Designing an antibody against 4-oxalocrotonate tautomerase

A lone tyrosine stands out among the leucines, valines and polar side chains of a mostly helical site on 4-oxalocrotonate tautomerase from Pseudoalteromonas. This protein is our target, and the binder is an antibody Fv with a heavy and a light chain. Every complex described here is a computed model, and every binding outcome is a prediction drawn from such models rather than a measurement.

Target sequence: MPILTVNTNQALLPAIKEKLAVSLSVLTQTYLEKRPDLINVVIYENNGDWYSHGKPSEDFQFYLKIVITEGTNSESQKAAWLKHTWLLFEEIFINVKNLPNYISIEEQPSINWGYNGQSQASRLKKQGE

Starting binder: VH: QVQLQESGPGLVKPSQTLSLTCSFSGFSLSTGKLGIGWIRQPSGKGLEWLAHILDDDKIFYNPSLKSRLTISKDTSKNQVSLKITSVTAADTAVYFCARIDIFEGVLDSWGQGTLVTVSS VL: DIQMTQSTSSLSASVGDRVTITCRASQSISVYLNWYQQKPGKAVKLLIYWANKLQSGVPSRFSGSGSGTDYTLTISSLQQEDFATYFCQQNLDSRFTFGQGTKLEIK

Structure prediction before any mutation:
């Protein structure tokens, strides 16, 4: 069910984008137990003007966000996902500790989102039938 | 250089507990990107995954064997252990440990295996 | 549970042949398909990951293809050192499920 969005301040090689897309999907299945066939990863490379500490950024920066259904993951699952997605970026990119790089989890009520025209609330009701 | 070595009892009597140890070197489970898995192979048969443990103590067991399996790690000794309770002749196999790359979801380095025979 | 099937248990070929080994999943597993090589007296070796990515140190004559439920391992020009048993393996569900293996024998 989740969608992940990656923003970076630099262009990425095609091989790096593939590694991000597949490895983020593996981590999301492993630590948040989401179905990999429902995981979408969107990458906005070299997008926007980035500032840190009031100055144009001089190092690689990224922002990773995931949207998940509220109440489907524990605090420990979310903490493990945050940790391991950070480690993935740290392995792929150099100097990621020089500036703050944010990873966030956005939770949506099951009635507020879905895929292919059905809310998550509607899908959960059908599973309970 | 990455190395994994299995050690076990060689011979175990039925109904006893089988204990296996994977000793590894050239890497650490404290980096957050690795794990250790156990796989077995009966003579002339295919590979069967038993269990694995990741660096954050996240554990996965083969559901068909889960009630009999316990996996644990000792990071100070670079060791991962597997116990299988109530063994039968069906547990006779070569037992492998292998390193898991968490980001790729693969078993990227394997030990050579240790034979365990369950016999009276 | 996801089941992995290698319908051919044994395959004979000559040095220089192009060899194809097949693997089928009981449901779609996307890119989460890996190939391993087992030789007697040697550690099992990872060859291919994510269906078609060559592991470092593996000769370029090995390649993988497929998606969904049907996957193949291809050896473009068989060498003497390539006789072995080959296993496919999936991990879509955090379980390392293996196929039964295909033994490749040199004629």
């Amino acid at each position: 069910m989740p969608i992940l969005t990656v923003n970076t301040n630099q262009a990425l090689l095609p091989a790096i984008k593939e590694k991000l897309a597949v490895s983020l999907s593996v981590l999301t299945q492993t630590y948040l137990e989401k179905r990999p066939d429902l995981i979408n990863v969107v990458i906005y490379e070299n997008n926007g003007d980035w500032y840190s500490h009031g100055k144009p950024s001089e190092d690689f920066q990224f922002y990773l966000k995931i949207v998940i259904t509220e109440g489907t993951n524990s605090e420990s699952q979310k903490a493990a996902w945050l940790k391991h997605t950070w480690l993935l970026f740290e392995e792929i990119f150099i100097n990621v500790k020089n500036l703050p790089n944010y990873i966030s989890i956005e939770e949506q009520p099951s009635i507020n989102w879905g895929y292919n025209g059905q809310s998550q609330a509607s899908r959960l009701k059908k599973q309970g039938e | 250089q990455v190395q994994l070595q299995e050690s076990g009892p060689g011979l175990v009597k039925p109904s006893q507990t089988l204990s296996l140890t994977c000793s590894f070197s050239g890497f650490s489970l404290s980096t957050g990107k690795l794990g250790i898995g156990w796989i077995r192979q009966p003579s002339g048969k295919g590979l069967e995954w038993l269990a694995h443990i990741l660096d954050d103590d996240k554990i996965f067991y083969n559901p068909s064997l889960k009630s009999r399996l316990t996996i644990s790690k000792d990071t100070s000794k670079n060791q991962v252990s597997l116990k299988i309770t109530s063994v039968t002749a069906a547990d006779t196999a070569v037992y492998f440990c292998a390193r898991i790359d968490i980001f790729e979801g693969v078993l990227d380095s394997w030990g050579q295996g240790t034979l365990v025979t369950v016999s009276s | 549970d996801i089941q992995m099937t290698q319908s051919t248990s044994s395959l004979s070929a000559s040095v220089g042949d192009r060899v194809t080994i097949t693997c089928r999943a009981s449901q779609s597993i996307s890119v989460y398909l890996n190939w391993y090589q087992q030789k007697p007296g040697k550690a099992v070796k990872l060859l291919i990951y994510w269906a078609n990515k060559l592991q470092s140190g593996v000769p370029s004559r090995f390649s993988g293809s497929g998606s969904g439920t049907d996957y193949t391992l291809t050896i473009s020009s068989l060498q003497q050192e390539d006789f072995a048993t080959y296993f496919c393996q999936q991990n879509l569900d955090s379980r390392f499920t293996f196929g039964q293996g295909t033994k490749l024998e040199i004629k």

Residues are numbered sequentially along each chain, not by an antibody scheme. At the start, target Tyr31 lies against heavy Lys58, while heavy Phe103 rests among target Leu27, Leu87 and Leu88. The light chain covers target Val22, Val26 and Pro36. This binder is our first running best, and each design is built on the running best and compared with it.

If we make light S30G+L92N+S94L, do we lose predicted affinity?

Result: No, predicted affinity is kept. Light position 30, in CDR-L1, has no lasting contact as serine or glycine. In CDR-L3, Leu92 leans on target Pro36, whereas Asn92 makes a backbone hydrogen bond to target Gln29. Light position 94 trades a hydrogen bond to Gln29 for packing against target Gln29 and Thr30. These exchanges may cancel out, and none is carried forward.

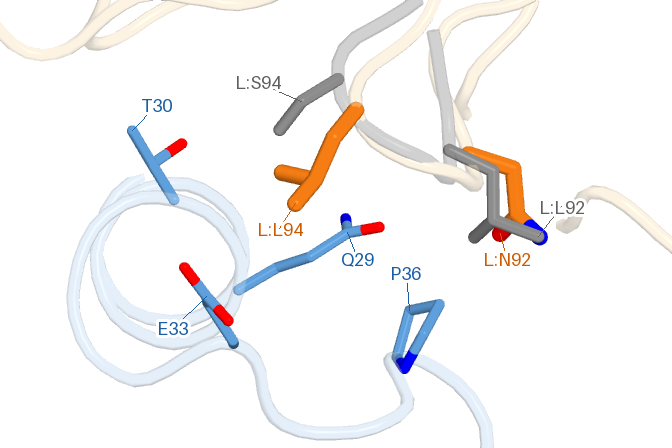
Light S94L and L92N near target Gln29, Thr30, Glu33 and Pro36, with old side chains in gray, new ones in orange and target residues in blue. These views use one predicted model apiece and draw its polar contacts as dashes; the text goes by what most predictions agree on, which may be fewer bonds.

Which tag fits the prediction for heavy E104D: better, worse or tie?

Result: Tie. Glu104 in CDR-H3 forms a salt bridge with target Lys19, and the shorter aspartate still reaches it, which probably explains the tolerance. Heavy Asp56 also settles against target Tyr31, without evident benefit. The running best keeps its glutamate.

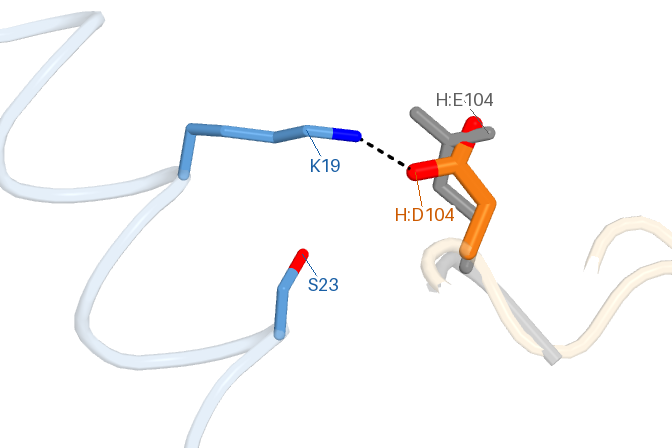
Heavy E104D beside target Lys19 and Ser23.

Could you tell me whether heavy G105N makes this a weaker binder in the model?

Result: Not weaker; it is predicted to be stronger. Gly105 in CDR-H3 only grazes target Val26, while asparagine has a side chain to lay against it. Covering that valine more fully plausibly accounts for the gain, even though heavy Asp55 loses its hydrogen bond to target His84. This design becomes the running best.

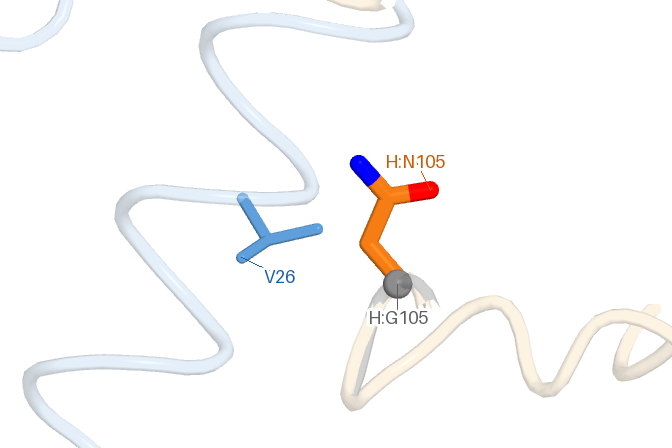
Heavy G105N beside target Val26.

If we make heavy F60Y, does modelled affinity fall?

Result: No, modelled affinity holds. Phe60 in CDR-H2 rests on target Thr30, and tyrosine, with its added hydroxyl, hardly meets that residue. Meanwhile heavy Ile102 gains contact with target Leu27 and His84, perhaps making up the difference. The edit is not kept.

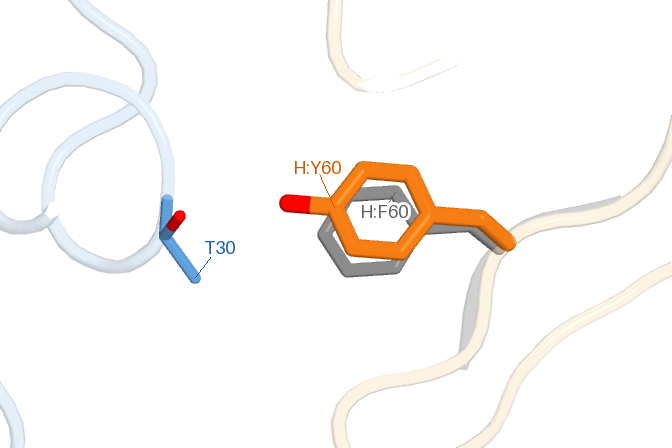
Heavy F60Y beside target Thr30.

Is heavy F103L predicted to be better, worse or a tie?

Result: Worse, by a wide margin. Phe103 in CDR-H3 nestles against target Leu27, Leu87, Leu88 and Glu91 and makes a backbone hydrogen bond to target Ser23. Leucine loses both Leu87 and that bond, and heavy Glu104 ends up near the like charge of target Glu91. Being hydrophobic is apparently not enough, and the patch seems to need the reach and flat shape of the ring. Phe103 stays.

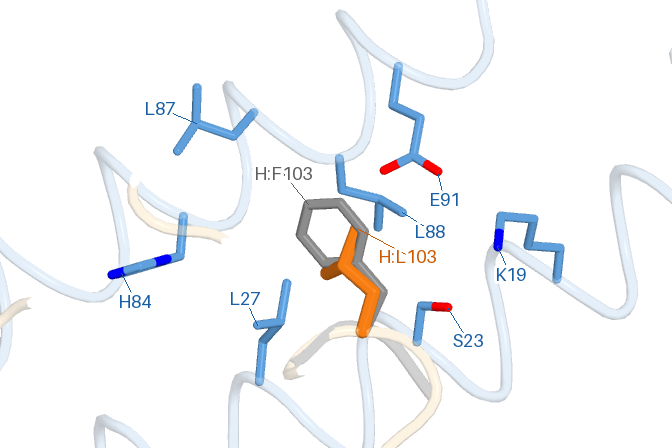
Heavy F103L among target Ser23, Leu27, Leu87, Leu88 and Glu91.

Would you expect heavy L54N + heavy D56Y + light N91Y to weaken the binder?

Result: Yes, it is predicted to be far weaker. Before the edits, heavy Leu54 in CDR-H2 brushes target Thr30 and Tyr31, heavy Asp56 sits against target Tyr31 and His84, and light Asn91 in CDR-L3 just reaches target Gln29. Afterwards the binder cannot be placed reliably on the target, so there are no new contacts to read. Two bulky tyrosines might crowd the interface, but no single edit can be blamed. All three are dropped.

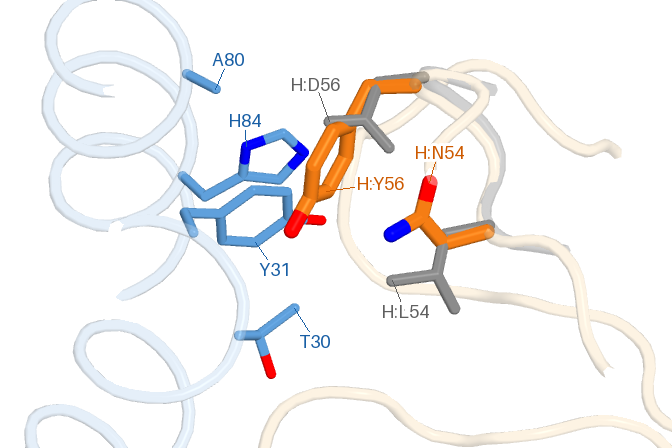
Heavy D56Y and L54N, laid onto the earlier design's pose, near target Thr30, Tyr31, Ala80 and His84.

If we make heavy L54D on its own, do we lose predicted affinity?

Result: No, it is predicted to stay about level. Where leucine skims target Thr30 and Tyr31, aspartate presses against Tyr31 and hydrogen-bonds to it. Heavy Asp55 and Asp56 also form salt bridges with target Lys83, and Asp55 regains its bond to target His84. Polar groups must shed water to pair up, which may be why these additions bring no net gain. Leu54 remains.

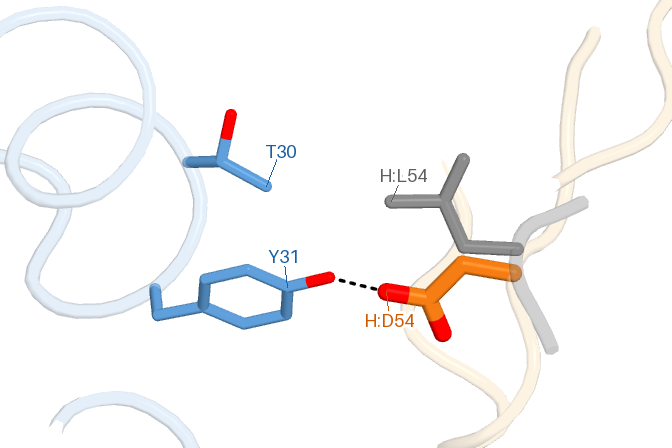
Heavy L54D beside target Thr30 and Tyr31.

How would you tag the prediction for heavy F103Y: better, worse or tie?

Result: Worse, and greatly so. Tyrosine retains the backbone bond to target Ser23 and the contacts with target Leu27, Leu88 and Glu91. It even adds a hydrogen bond to the Leu88 backbone, while heavy Asp56 gains one to target Tyr31. Yet, like leucine, it loses target Leu87. Both results suggest that phenylalanine fits this leucine patch closely, and burying a hydroxyl there may cost more than its bond repays. The edit is discarded.

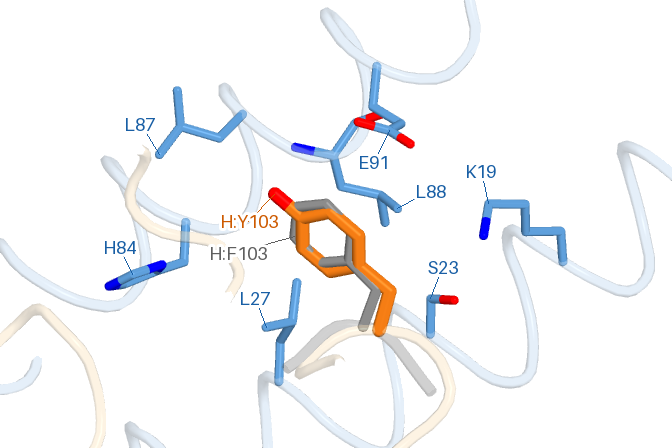
Heavy F103Y among target Ser23, Leu27, Leu87, Leu88 and Glu91.

Might you tell me whether light L92N alone gives a weaker binder in the model?

Result: Not weaker; the model makes it stronger, in fact. In the running best, light Leu92 contacts target Pro36 and makes a backbone hydrogen bond to target Gln29. Asparagine keeps only the proline contact, so the contacts do not explain the gain. The same edit was part of an earlier tie, a reminder that companion edits or a different background can hide an effect. Light Asn92 joins heavy Asn105 in the running best.

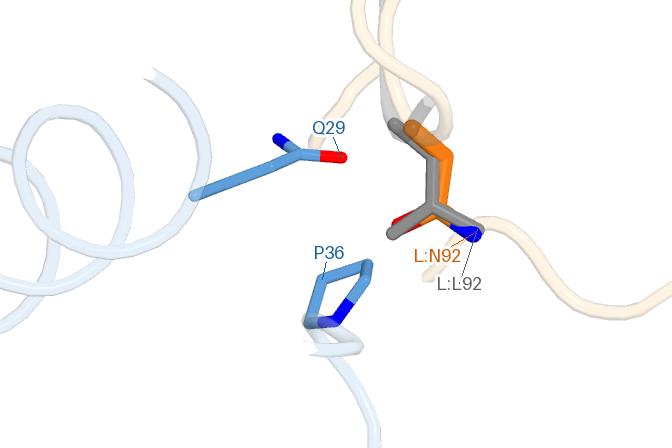
Light L92N beside target Gln29 and Pro36.

If we make heavy I102V, does computed affinity drop?

Result: No, computed affinity is kept. Isoleucine and valine at this CDR-H3 position both lie against target Tyr31, so the extra methyl group appears dispensable. With nothing gained, the running best retains Ile102.

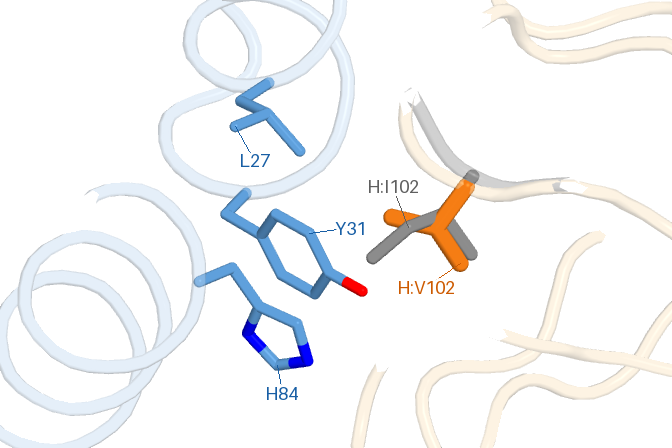
Heavy I102V near target Leu27, Tyr31 and His84.

Better, worse or tie: what is the prediction for light Y32K?

Result: Worse. Tyr32 in CDR-L1 lies loosely over target Val22, Ser25, Val26 and Pro36. Lysine leaves the valines and makes only glancing contact with target Gln29 and Pro36. A flexible, charged chain is probably a poor cover for this largely nonpolar surface, and a new contact between heavy Lys58 and target Thr30 does not rescue it. The tyrosine stays.

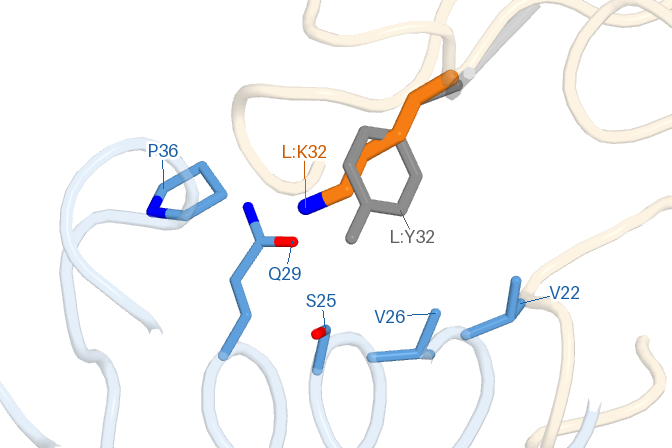
Light Y32K near target Val22, Ser25, Val26, Gln29 and Pro36.

Can you say whether light D93S is expected to weaken binding?

Result: Not weaker, just equivalent in the prediction. Asp93 in CDR-L3 makes a backbone hydrogen bond to target Gln29, and serine keeps only a faint touch there. That bond seems to contribute little overall. The running best is unchanged.

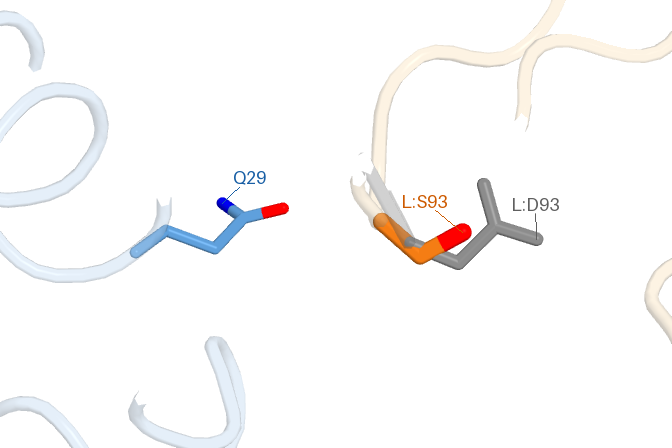
Light D93S beside target Gln29.

If we make light Y32F, do we lose predicted affinity?

Result: No, predicted affinity is about the same. Phenylalanine turns the tyrosine's loose contacts into firmer ones with target Val22 and Val26. Set beside the lysine result, this suggests that the ring matters and the hydroxyl is optional. The edit is not adopted.

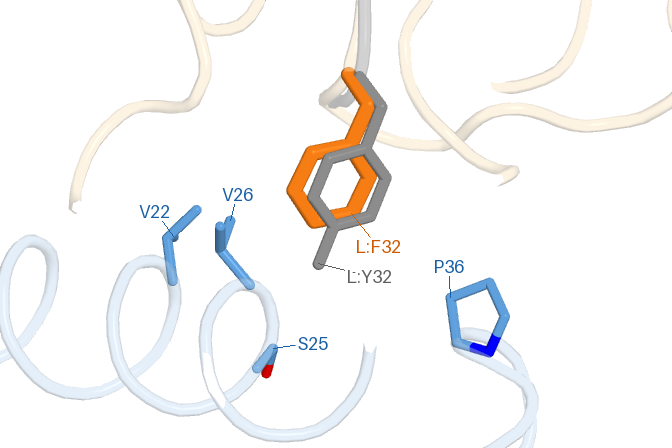
Light Y32F near target Val22, Ser25, Val26 and Pro36.

Which tag suits the prediction for heavy L34Y+I59K+E104T: better, worse or tie?

Result: Better. Heavy positions 34, in CDR-H1, and 59, in CDR-H2, have no persistent target contact before or after. Heavy Thr104 gives up the salt bridge to target Lys19 and only brushes it and target Val26. Elsewhere, heavy Asp55 gains a salt bridge to target Lys83 and contact with target His84, light Trp50 reaches target Ser23, and heavy Gly32 loses its backbone bond to His84. The loops may have settled into a better overall fit, but the credit cannot be given to any one edit. All three enter the running best.

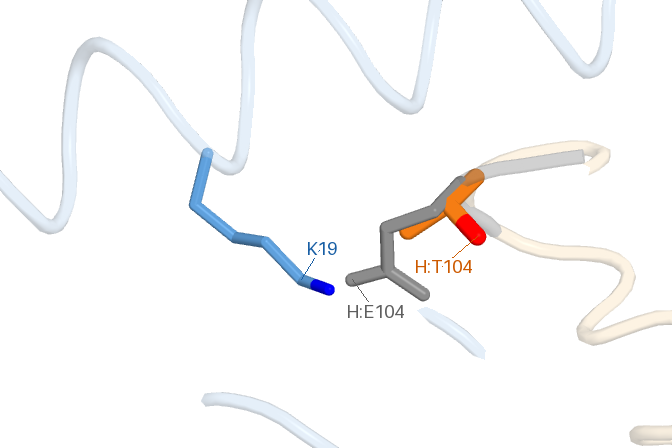
Heavy E104T beside target Lys19.

On this new background, would you expect light Y32F to make a weaker binder?

Result: Not weaker; the two are again predicted to be equivalent. Tyrosine now sits snugly on target Val22 and Val26, and phenylalanine does likewise, which supports the idea that either ring will serve. Light Tyr32 is retained.

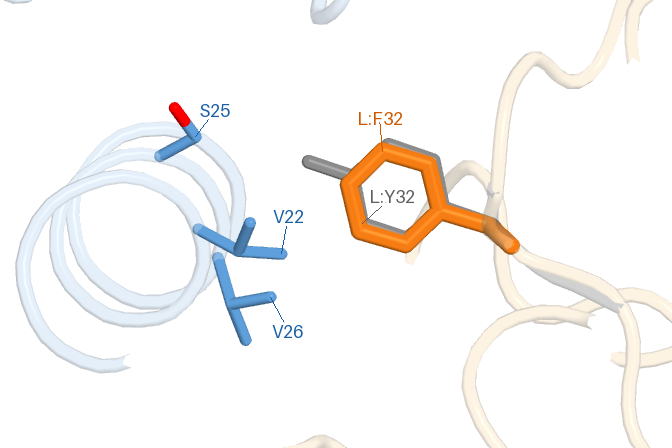
Light Y32F near target Val22, Ser25 and Val26.

If we make heavy L54M+K58Q+N105D, do we lose modelled affinity?

Result: Yes, modelled affinity falls sharply. Heavy Leu54 rests against target Tyr31, but methionine merely grazes it and target Thr30. Heavy Lys58 lies along Tyr31 and pairs with target Glu33, while glutamine gives up both for a hydrogen bond to the Thr30 backbone. Heavy Asp105 still meets target Val26, as asparagine does, but brings a charge to a nonpolar side chain. Heavy Asp56 gains contact with Tyr31, whereas heavy Asp55 loses its packing against target His84, as does light Asp93 against target Gln29. The lost salt bridge, looser packing and new charge could each contribute, and this design cannot separate them. None of the edits is kept.

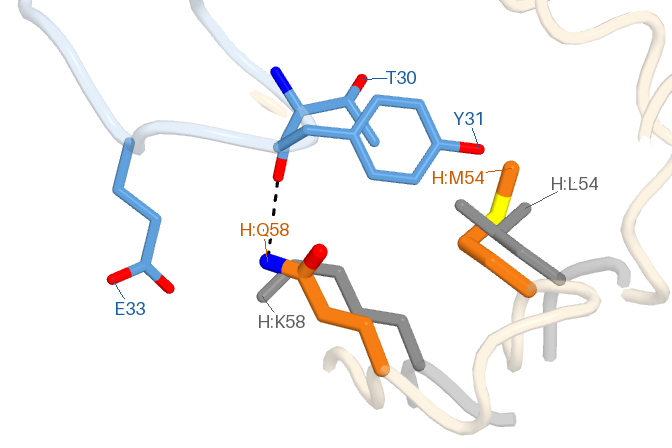
Heavy K58Q and L54M near target Thr30, Tyr31 and Glu33.

The best design overall carries heavy L34Y+I59K+E104T+G105N and light L92N. It is predicted to bind far better than the starting binder, and its interface is modelled with confidence.

Final binder: VH: QVQLQESGPGLVKPSQTLSLTCSFSGFSLSTGKYGIGWIRQPSGKGLEWLAHILDDDKKFYNPSLKSRLTISKDTSKNQVSLKITSVTAADTAVYFCARIDIFTNVLDSWGQGTLVTVSS VL: DIQMTQSTSSLSASVGDRVTITCRASQSISVYLNWYQQKPGKAVKLLIYWANKLQSGVPSRFSGSGSGTDYTLTISSLQQEDFATYFCQQNNDSRFTFGQGTKLEIK

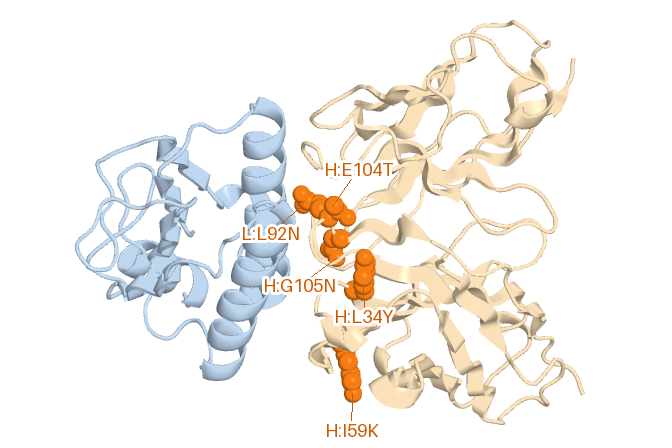
The whole final complex, with the target in pale blue, the binder in pale orange and the side chains that differ from the start as orange spheres.

What, then, does this target want from a binder? Most clearly, the predictions favor phenylalanine at heavy 103, against target Leu27, Leu87 and Leu88. Over target Val22 and Val26 they favor an aromatic ring at light 32, either tyrosine or phenylalanine. They also prefer asparagine to glycine at heavy 105, beside Val26, and asparagine to leucine at light 92, beside target Pro36. Heavy Tyr34, Lys59 and Thr104 are supported only as a set.

Around this core, the favored model surrounds target Tyr31 with heavy Leu54, Lys58 and Ile102. It also pairs heavy Lys33, Lys58 and Asp55 with target Glu91, Glu33 and Lys83 respectively, and light Lys53 with target Glu18, though none of these pairs is tested alone. Heavy 54, 60 and 102 and light 93 each tolerate the single edit tried there.

The predictions argue against leucine or tyrosine at heavy 103, against lysine at light 32, and against the two combinations that alter heavy 54 along with heavy 56 or 58. They give little reason to chase extra hydrogen bonds or salt bridges for their own sake, least of all at the expense of the fit against the target's leucines.